The target is a universal stress protein from Oxalobacteraceae: MLKILLAVDGSENSLRAAAYIIKRASAAKDAHEVQLLNVQHPLHGDISAFVGSAQVKQYHHDEGMKAIAKARTMLEQAGIAHQYHLFVGDPASTVVRCAREWGCDEIAVGTQGHTAIANLFLGSVSSKIVSLSDVPVLLVK

The starting design is a minibinder of 74 residues: MEDVEVYEDGDQYKVAKRFEVEGKLLKVYFLVDKKELDPKVLVVPEPDNDPDLVRRNHKSMKREIREFLEEYQQ

Predicted starting complex, target first:
């Protein structure tokens, strides 16, 4: 059983990562399990002071569900074993902590840009994930 | 190492190297903090990059890159 943490934010980059993981899992002899993860940044303190804590929780839940919606549908339609998780917090540290706690073998993230060494573009979150990770990080274009 | 590319970016090295594993050529990238020299493994999934081979071999790959950079710094 290969366990893959797939971090998505709903962007086209993250959906390409989901598509790659599905293609790999569908062609593989070994069983794959996907841990689908979205991490929402906490709302700024000024905004949370104007709305109640229940409204803040609903906002994060709704945004998280929107962020995973297409990836979740893709996994379901492909028959790939998966669970989804929504968190609020620092994305990079949360991704790495979850990968460790769930015993994931790899972390997959979407990216944009070139793969030439001088032009290797890592977003600030992706860079932090790589620097903290004990497992290989798949940088899907 | 003839197939090693090193790029310095602030406090980090960005390293790319080709490895031959089980008859396949793999291009693997590493981000390495200059002070810790503890390479972190990146894989760009391409038709000729096999993430499963990298996953199974990443400890030896990291060791090789660390040793290379220890000499590179001198």
């Amino acid at each position: 059983m290969l366990k893959i943490l797939l971090a998505v934010d709903g962007s086209e980059n993250s959906l390409r990562a989901a598509a790659y993981i599905i293609k790999r899992a569908s062609a593989a002899k070994d069983a794959h399990e996907v841990q689908l993860l979205n991490v929402q940044h906490p709302l700024h303190g000024d905004i949370s002071a104007f709305v109640g804590s229940a409204q803040v929780k609903q906002y994060h839940h709704d945004e998280g569900m929107k962020a995973i919606a297409k990836a979740r549908t893709m996994l379901e339609q492909a028959g790939i074993a998966h669970q989804y998780h929504l968190f609020v917090g620092d994305p990079a540290s949360t991704v790495v902590r979850c990968a460790r706690e769930w015993g994931c073998d790899e972390i997959a993230v979407g990216t944009q840009g070139h793969t030439a060494i001088a032009n290797l573009f890592l977003g600030s979150v992706s860079s932090k994930i790589v620097s903290l990770s004990d497992v290989p990080v798949l940088l899907v274009k | 190492m003839e197939d090693v590319e090193v790029y310095e970016d602030g406090d980090q090295y960005k390293v790319a190297k080709r490895f031959e594993v089980e008859g396949k050529l793999l291009k693997v990238y590493f981000l390495v903090d200059k002070k810790e020299l503890d390479p972190k493994v990146l894989v760009v999934p391409e038709p000729d990059n096999d993430p499963d081979l990298v996953r199974r071999n990443h400890k030896s790959m990291k060791r090789e890159i660390r040793e290379f950079l220890e000499e590179y710094q001198q």

All structures and outcomes here are computed rather than measured, so any statement about binding is a prediction from how a modelled interface scores. Target residues are always marked as such, and all others belong to the binder.

The site centres on the target's last strand. Val41 and Val43, in the binder's fourth strand, pair with it through backbone hydrogen bonds to target Val137 and Leu139. On one side, the binder's sheet covers a hydrophobic patch that includes target Ile117, Leu120 and Val130. On the other, Pro45 meets target Tyr20, while Asp52 and Arg55 in the binder's helix form salt bridges with target Arg24 and Glu106. Each step mutates the baseline, meaning the best design so far.

What happens when Tyr7Val, Pro45Ala and His58Gln are made together?

Prediction: The modelled interface deteriorates sharply. Tyr7 in the first strand ordinarily touches target Ala118, Pro45 in a loop touches target Tyr20 and Val140, and His58 in the helix touches target Pro136. The variant cannot be placed reliably, and this step does not tell us which mutation is responsible.

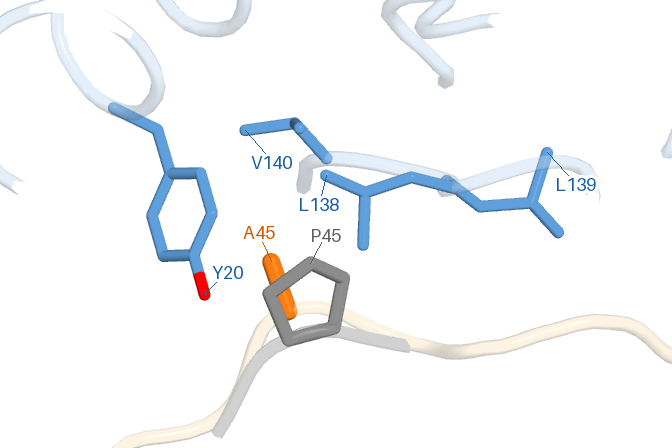
Pro45Ala beside target Tyr20 and Val140, with the old side chain in gray, the new one in orange and target residues in blue. Each close-up shows one of several predicted models, with close polar atoms joined by dashes; the discussion ignores those that don't recur across predictions.

What does Leu31Ile do in the third strand?

Prediction: It scores about level with the baseline, which stays. Leucine reaches target Leu122 and Val130, whereas isoleucine, branching nearer the backbone, keeps only the latter. Lys40 gains a salt bridge to target Asp134 and the first strand loses contacts, so gains and losses may cancel.

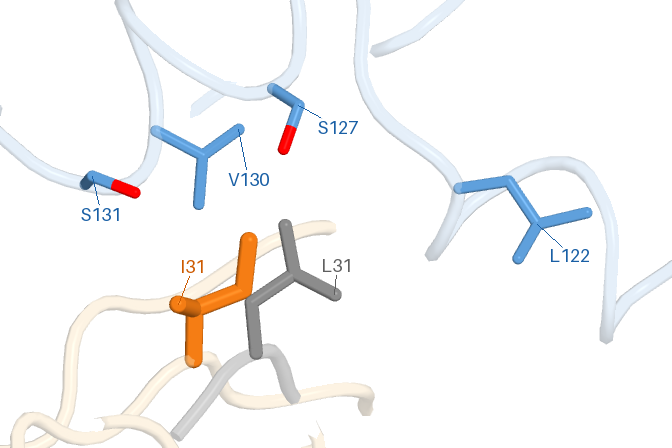
Leu31Ile with target Leu122 and Val130.

How about Val41Ile in the fourth strand with Lys62Met in the helix?

Prediction: The pair scores far below the baseline. Val41 rests on target Pro136 and pairs with target Val137, while Lys62 only grazes target Asp134. No dependable pose emerges. A larger residue at 41 may crowd the paired strands, though neither mutation is tested alone.

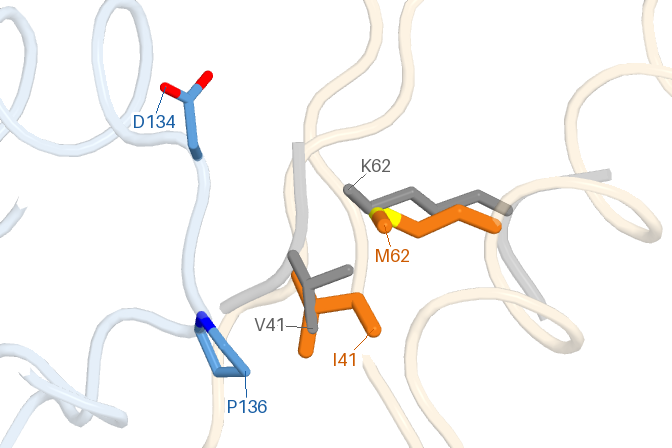
Val41Ile and Lys62Met near target Asp134 and Pro136.

What comes of Lys40Met, also in the fourth strand?

Prediction: A large deterioration of the modelled interface follows. Lys40 lies against target Val130 and Ser131, but with methionine the binder's placement becomes uncertain. Methionine offers similar length without the charge, which may matter near target Asp134.

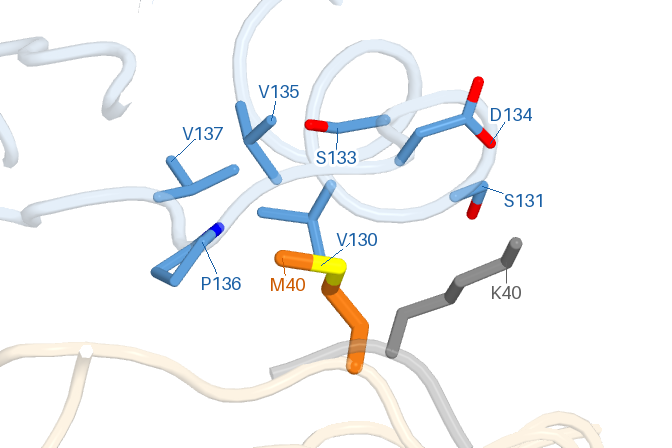
Lys40Met beside target Val130, Ser131 and Asp134.

And how does Lys40Leu fare?

Prediction: It too falls far below the baseline, with no trustworthy pose. Neither a flexible nor a branched hydrophobic residue replaces lysine against target Val130 and Ser131, which suggests that the charged tip is useful.

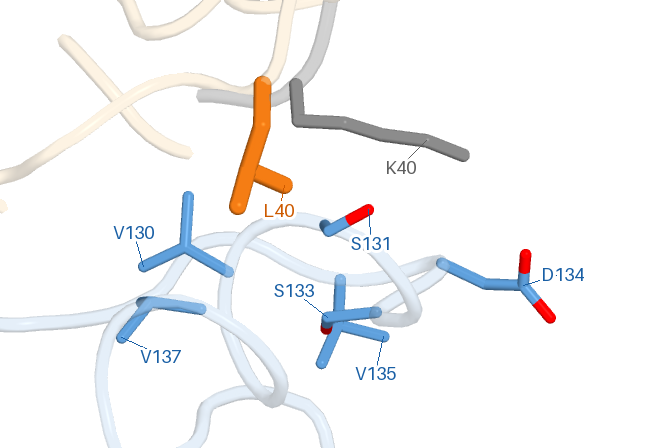
Lys40Leu beside target Val130, Ser131 and Asp134.

Further along that strand, what is the effect of Val43His?

Prediction: The modelled interface deteriorates. Histidine keeps the backbone hydrogen bonds to target Val137 and Leu139 but loses valine's packing against target Leu138. New contacts elsewhere apparently do not make up for losing a hydrophobic residue well suited to strands.

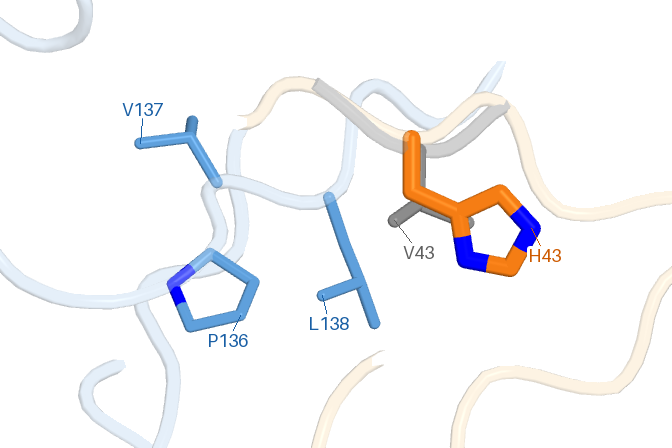
Val43His with target Pro136, Val137 and Leu138.

What does His58Gln do by itself in the helix?

Prediction: The modelled interface improves, and Gln58 joins the baseline. Both side chains lie on target Pro136, so that contact does not explain the gain. A small resettling of the binder may, since Lys40 now forms a salt bridge with target Asp134, Lys14 reaches target Phe121 and Arg55 reaches target Pro136, although some other contacts lapse.

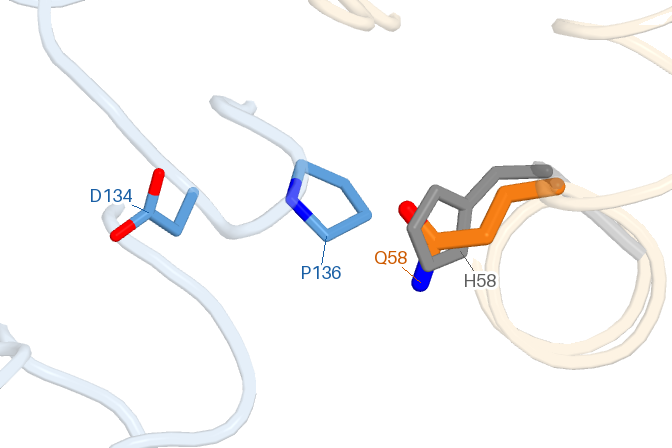
His58Gln near target Asp134 and Pro136.

From here, what follows from Pro45Ala alone, in the loop after the fourth strand?

Prediction: The variant scores far below the baseline. Proline sits against target Tyr20, Leu138 and Val140. Alanine loses target Leu138, but its backbone NH, which proline lacks, allows a hydrogen bond to target Leu139. In this setting, proline's packing and rigidity seem to be worth more.

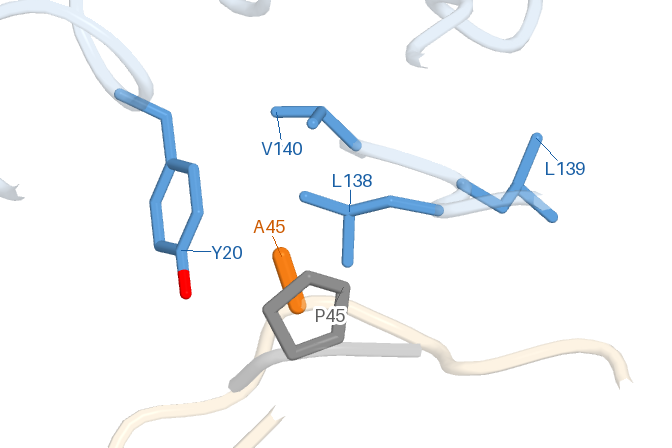
Pro45Ala among target Tyr20, Leu138, Leu139 and Val140.

What if Leu31Ile accompanies Pro45Ala?

Prediction: The modelled interface holds steady, and the baseline is unchanged. Ala45 makes the same trade as before, and Ile31 keeps target Val130 while losing target Ser131. Gln12 gains a hydrogen bond to that serine, and Arg55 loses its salt bridge. Comparison with the previous step shows that Ile31 offsets the cost of Ala45, though the contacts do not make clear how.

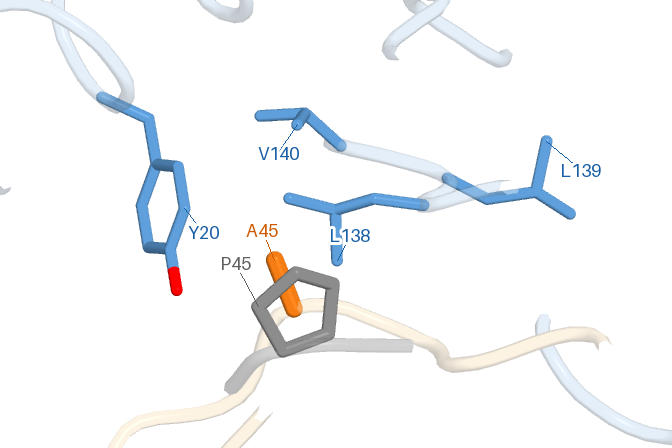
Pro45Ala with target Tyr20, Leu138, Leu139 and Val140.

How does the design respond to Phe30Met in the third strand?

Prediction: Its modelled interface deteriorates greatly. Phe30 has no lasting contact with the target, yet the variant lacks a reliable pose. The ring may support the binder's own fold and so position the residues that do touch the target.

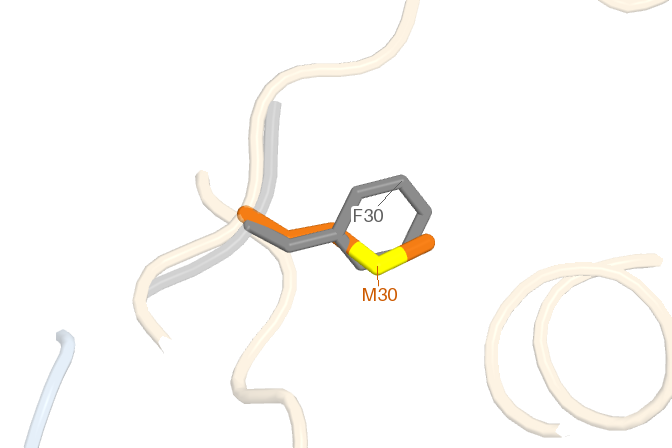
Phe30Met laid onto the earlier design's pose, with no target residue near enough to draw.

Where do Lys14Leu, Leu31Ile and Val43Tyr, spread across three strands, leave us?

Prediction: We end up far below the baseline. In the baseline, Lys14 touches target Ile117 and Phe121, Leu31 touches target Val130 and Ser131, and Val43 pairs with the target strand. The variant's contacts are too uncertain to read. Tyrosine is a plausible suspect, given histidine's result at 43, but it is not isolated.

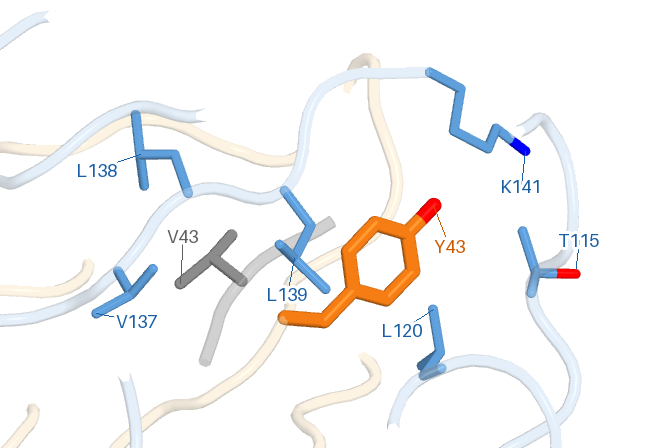
Val43Tyr laid onto the earlier design's pose, near target Val137, Leu138 and Leu139.

What about Val44Ala, just past the fourth strand?

Prediction: The modelled interface suffers a steep decline. Val44 contacts target Leu120 and Lys141, and with alanine no convincing pose is found. A lone methyl group is probably too small to reach both.

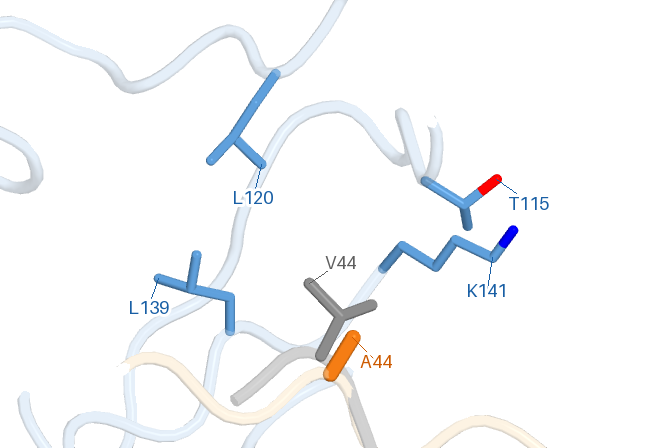
Val44Ala with target Leu120, Leu139 and Lys141.

What happens with Lys14Phe in the second strand, Leu42Ala in the fourth and Pro45Ala in the loop?

Prediction: The combination scores above the baseline, and all three mutations are carried forward. Phe14 adds target Leu120 to lysine's contacts with target Ile117 and Phe121. Ala42 keeps target Val130 and Leu139 but gives up target Phe121 and Val137. Ala45 bonds to the backbone of target Leu139, this time retaining all of proline's partners. An aromatic ring suits the hydrophobic patch, and a smaller residue at 42 may let the sheet settle against it, but the credit belongs to the set.

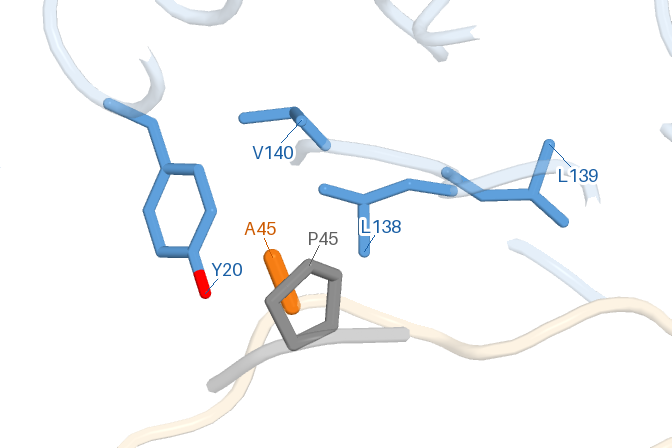
Pro45Ala next to target Tyr20, Leu138, Leu139 and Val140.

How do Ala42His in the strand and Gln58Val in the helix fare together?

Prediction: They score far below the new baseline. Ala42 faces target Val130 and Leu139, and Gln58 rests on target Pro136, but the variant cannot be positioned with confidence. Histidine may be too bulky and polar for its surroundings, and valine generally suits helices poorly, so either could contribute.

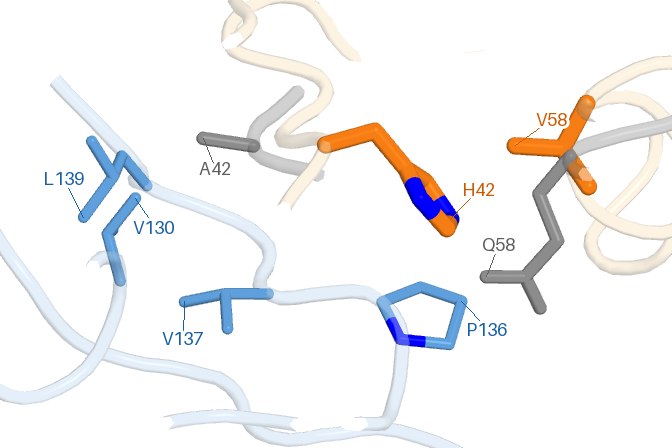
Ala42His and Gln58Val with target Val130, Pro136 and Leu139.

What if Phe14Lys and Ala42Leu restore two earlier residues, while Tyr29Phe alters the third strand?

Prediction: The modelled interface deteriorates severely. Position 14 loses target Leu120, which Phe29 now touches in addition to target Ile117. Leu42 keeps alanine's partners and adds target Leu120 and Val137. The added contacts do not explain the drop. Apart from Phe29, however, this is the same sequence that fared badly when Pro45Ala was made alone.

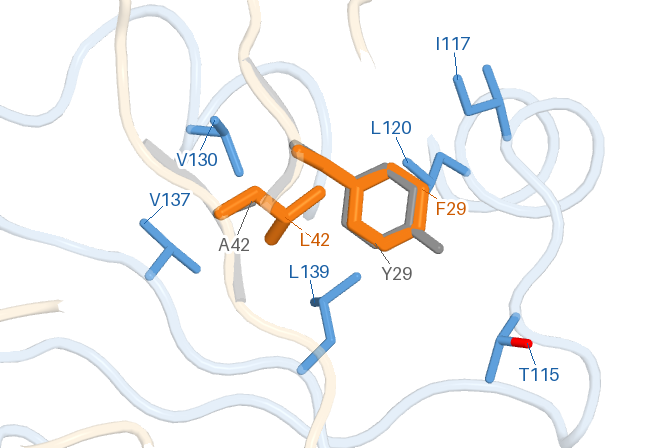
Ala42Leu and Tyr29Phe among target Ile117, Leu120, Val130 and Leu139.

What do the polar substitutions Phe14Arg and Ala45Ser bring?

Prediction: The result is roughly a tie, so the baseline stands. Arg14 loses target Leu120 but still lies along target Ile117 and Phe121, and it hydrogen-bonds to the backbone of target Ala118. Ser45 exchanges packing on target Leu138 for a hydrogen bond to the backbone of target Lys141. The new bonds may compensate for the lost packing.

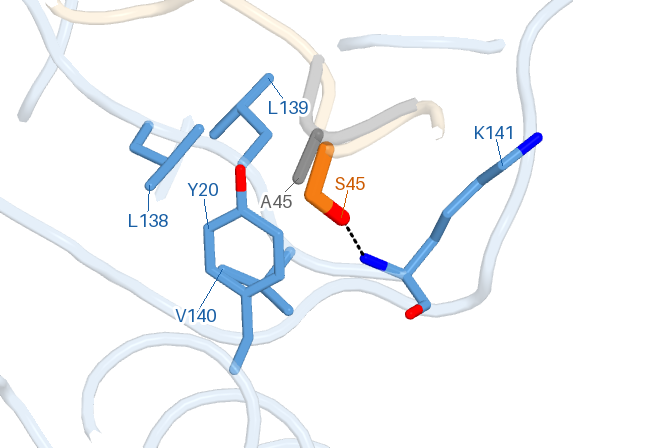
Ala45Ser near target Tyr20, Leu139, Val140 and Lys141.

What results from combining Leu31Ile, Ala42Tyr and Val44Gln?

Prediction: This variant drops far below the baseline and has no credible pose. The replaced residues cover target Ser127, Val130 and Ser131 from position 31, target Val130 and Leu139 from 42, and target Lys141 from 44. Tyrosine may overfill the space at 42, although its effect cannot be separated from the others.

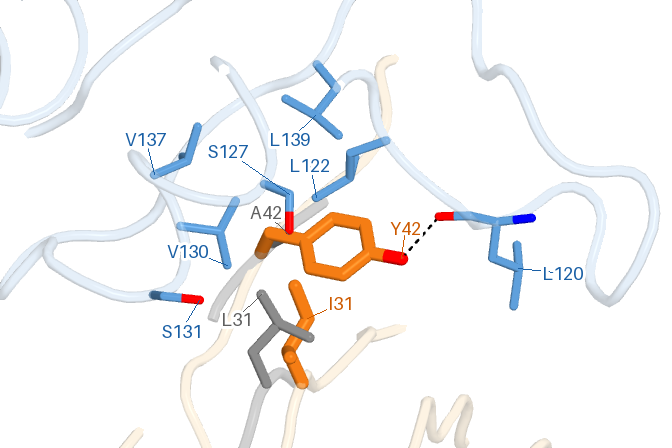
Ala42Tyr and Leu31Ile with target Ser127, Val130, Ser131 and Leu139.

What happens when Leu31Ile is paired with Ala45Pro?

Prediction: The modelled interface improves, and both mutations enter the baseline. Ile31 keeps target Ser127, Val130 and Ser131 and adds target Phe121. Pro45 gives up the backbone hydrogen bond but stays against target Tyr20, Leu138 and Val140, while Tyr29 and Val44 both reach target Leu120. Leu31Ile alone was neutral earlier, so the gain may reflect its new neighbours, the stiffer loop, or both.

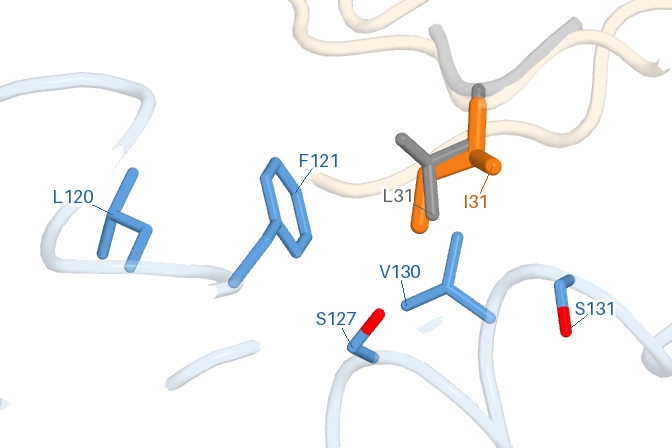
Leu31Ile among target Phe121, Ser127, Val130 and Ser131.

What comes of Val43Met in the fourth strand together with Pro51Lys in the helix?

Prediction: The pair scores far below the baseline, and neither mutation is kept. Val43 forms backbone hydrogen bonds with target Val137 and Leu139, and Pro51 rests against target Leu138, but the variant has no dependable placement. Methionine may hold the strand in shape less well than valine, and lysine puts a flexible, charged side chain beside a hydrophobic target residue. Either could contribute, as neither is tested alone.

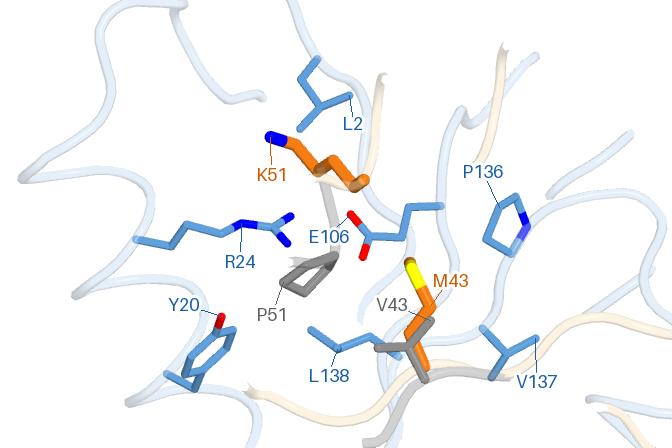
Val43Met and Pro51Lys near target Tyr20, Arg24, Val137 and Leu138.

The best design overall is therefore the baseline reached with Leu31Ile and Ala45Pro. Relative to the start, it carries Lys14Phe, Leu31Ile, Leu42Ala and His58Gln, and its confidently modelled interface scores far above that of the starting design.

Its sequence is: MEDVEVYEDGDQYFVAKRFEVEGKLLKVYFIVDKKELDPKVAVVPEPDNDPDLVRRNQKSMKREIREFLEEYQQ

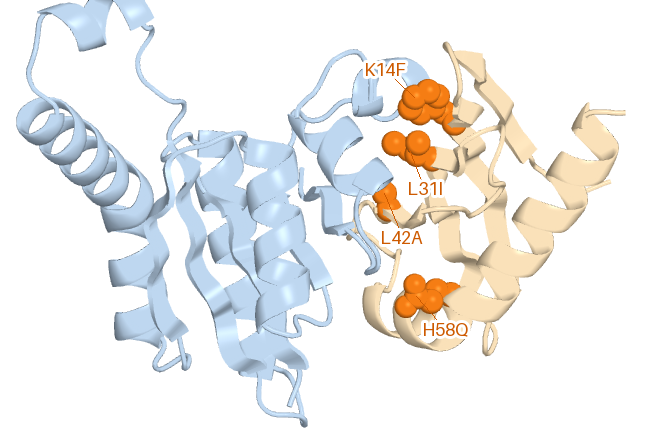
The whole final complex, with the target in pale blue, the binder in pale orange and side chains that differ from the start as orange spheres.

So what does this target want from a binder? The predictions favor a strand that pairs with target Val137 and Leu139, with compact valines at 41 and 43. After it, they favor Val44 against target Leu120 and Lys141, and Pro45 against target Tyr20, Leu138 and Val140. Alanine or serine at 45 is tolerated only alongside certain other mutations.

Over the patch formed by target Ile117, Leu120, Phe121 and Val130, the favored combination is aromatic Phe14 and Tyr29, branched Ile31 and small Ala42. Around the edges, the best model has polar side chains: Lys40 near target Asp134, Gln58 on target Pro136, and the salt bridges of Asp52 and Arg55, two residues that no step mutates.

The predictions weigh against hydrophobic replacements for Lys40, histidine at 43, alanine at 44 and methionine in place of Phe30. They also discourage other bulky substitutions from 41 to 43, though that evidence comes only from combined mutations. Overall, they favor side chains that fit together around the paired strand over those that simply add contacts.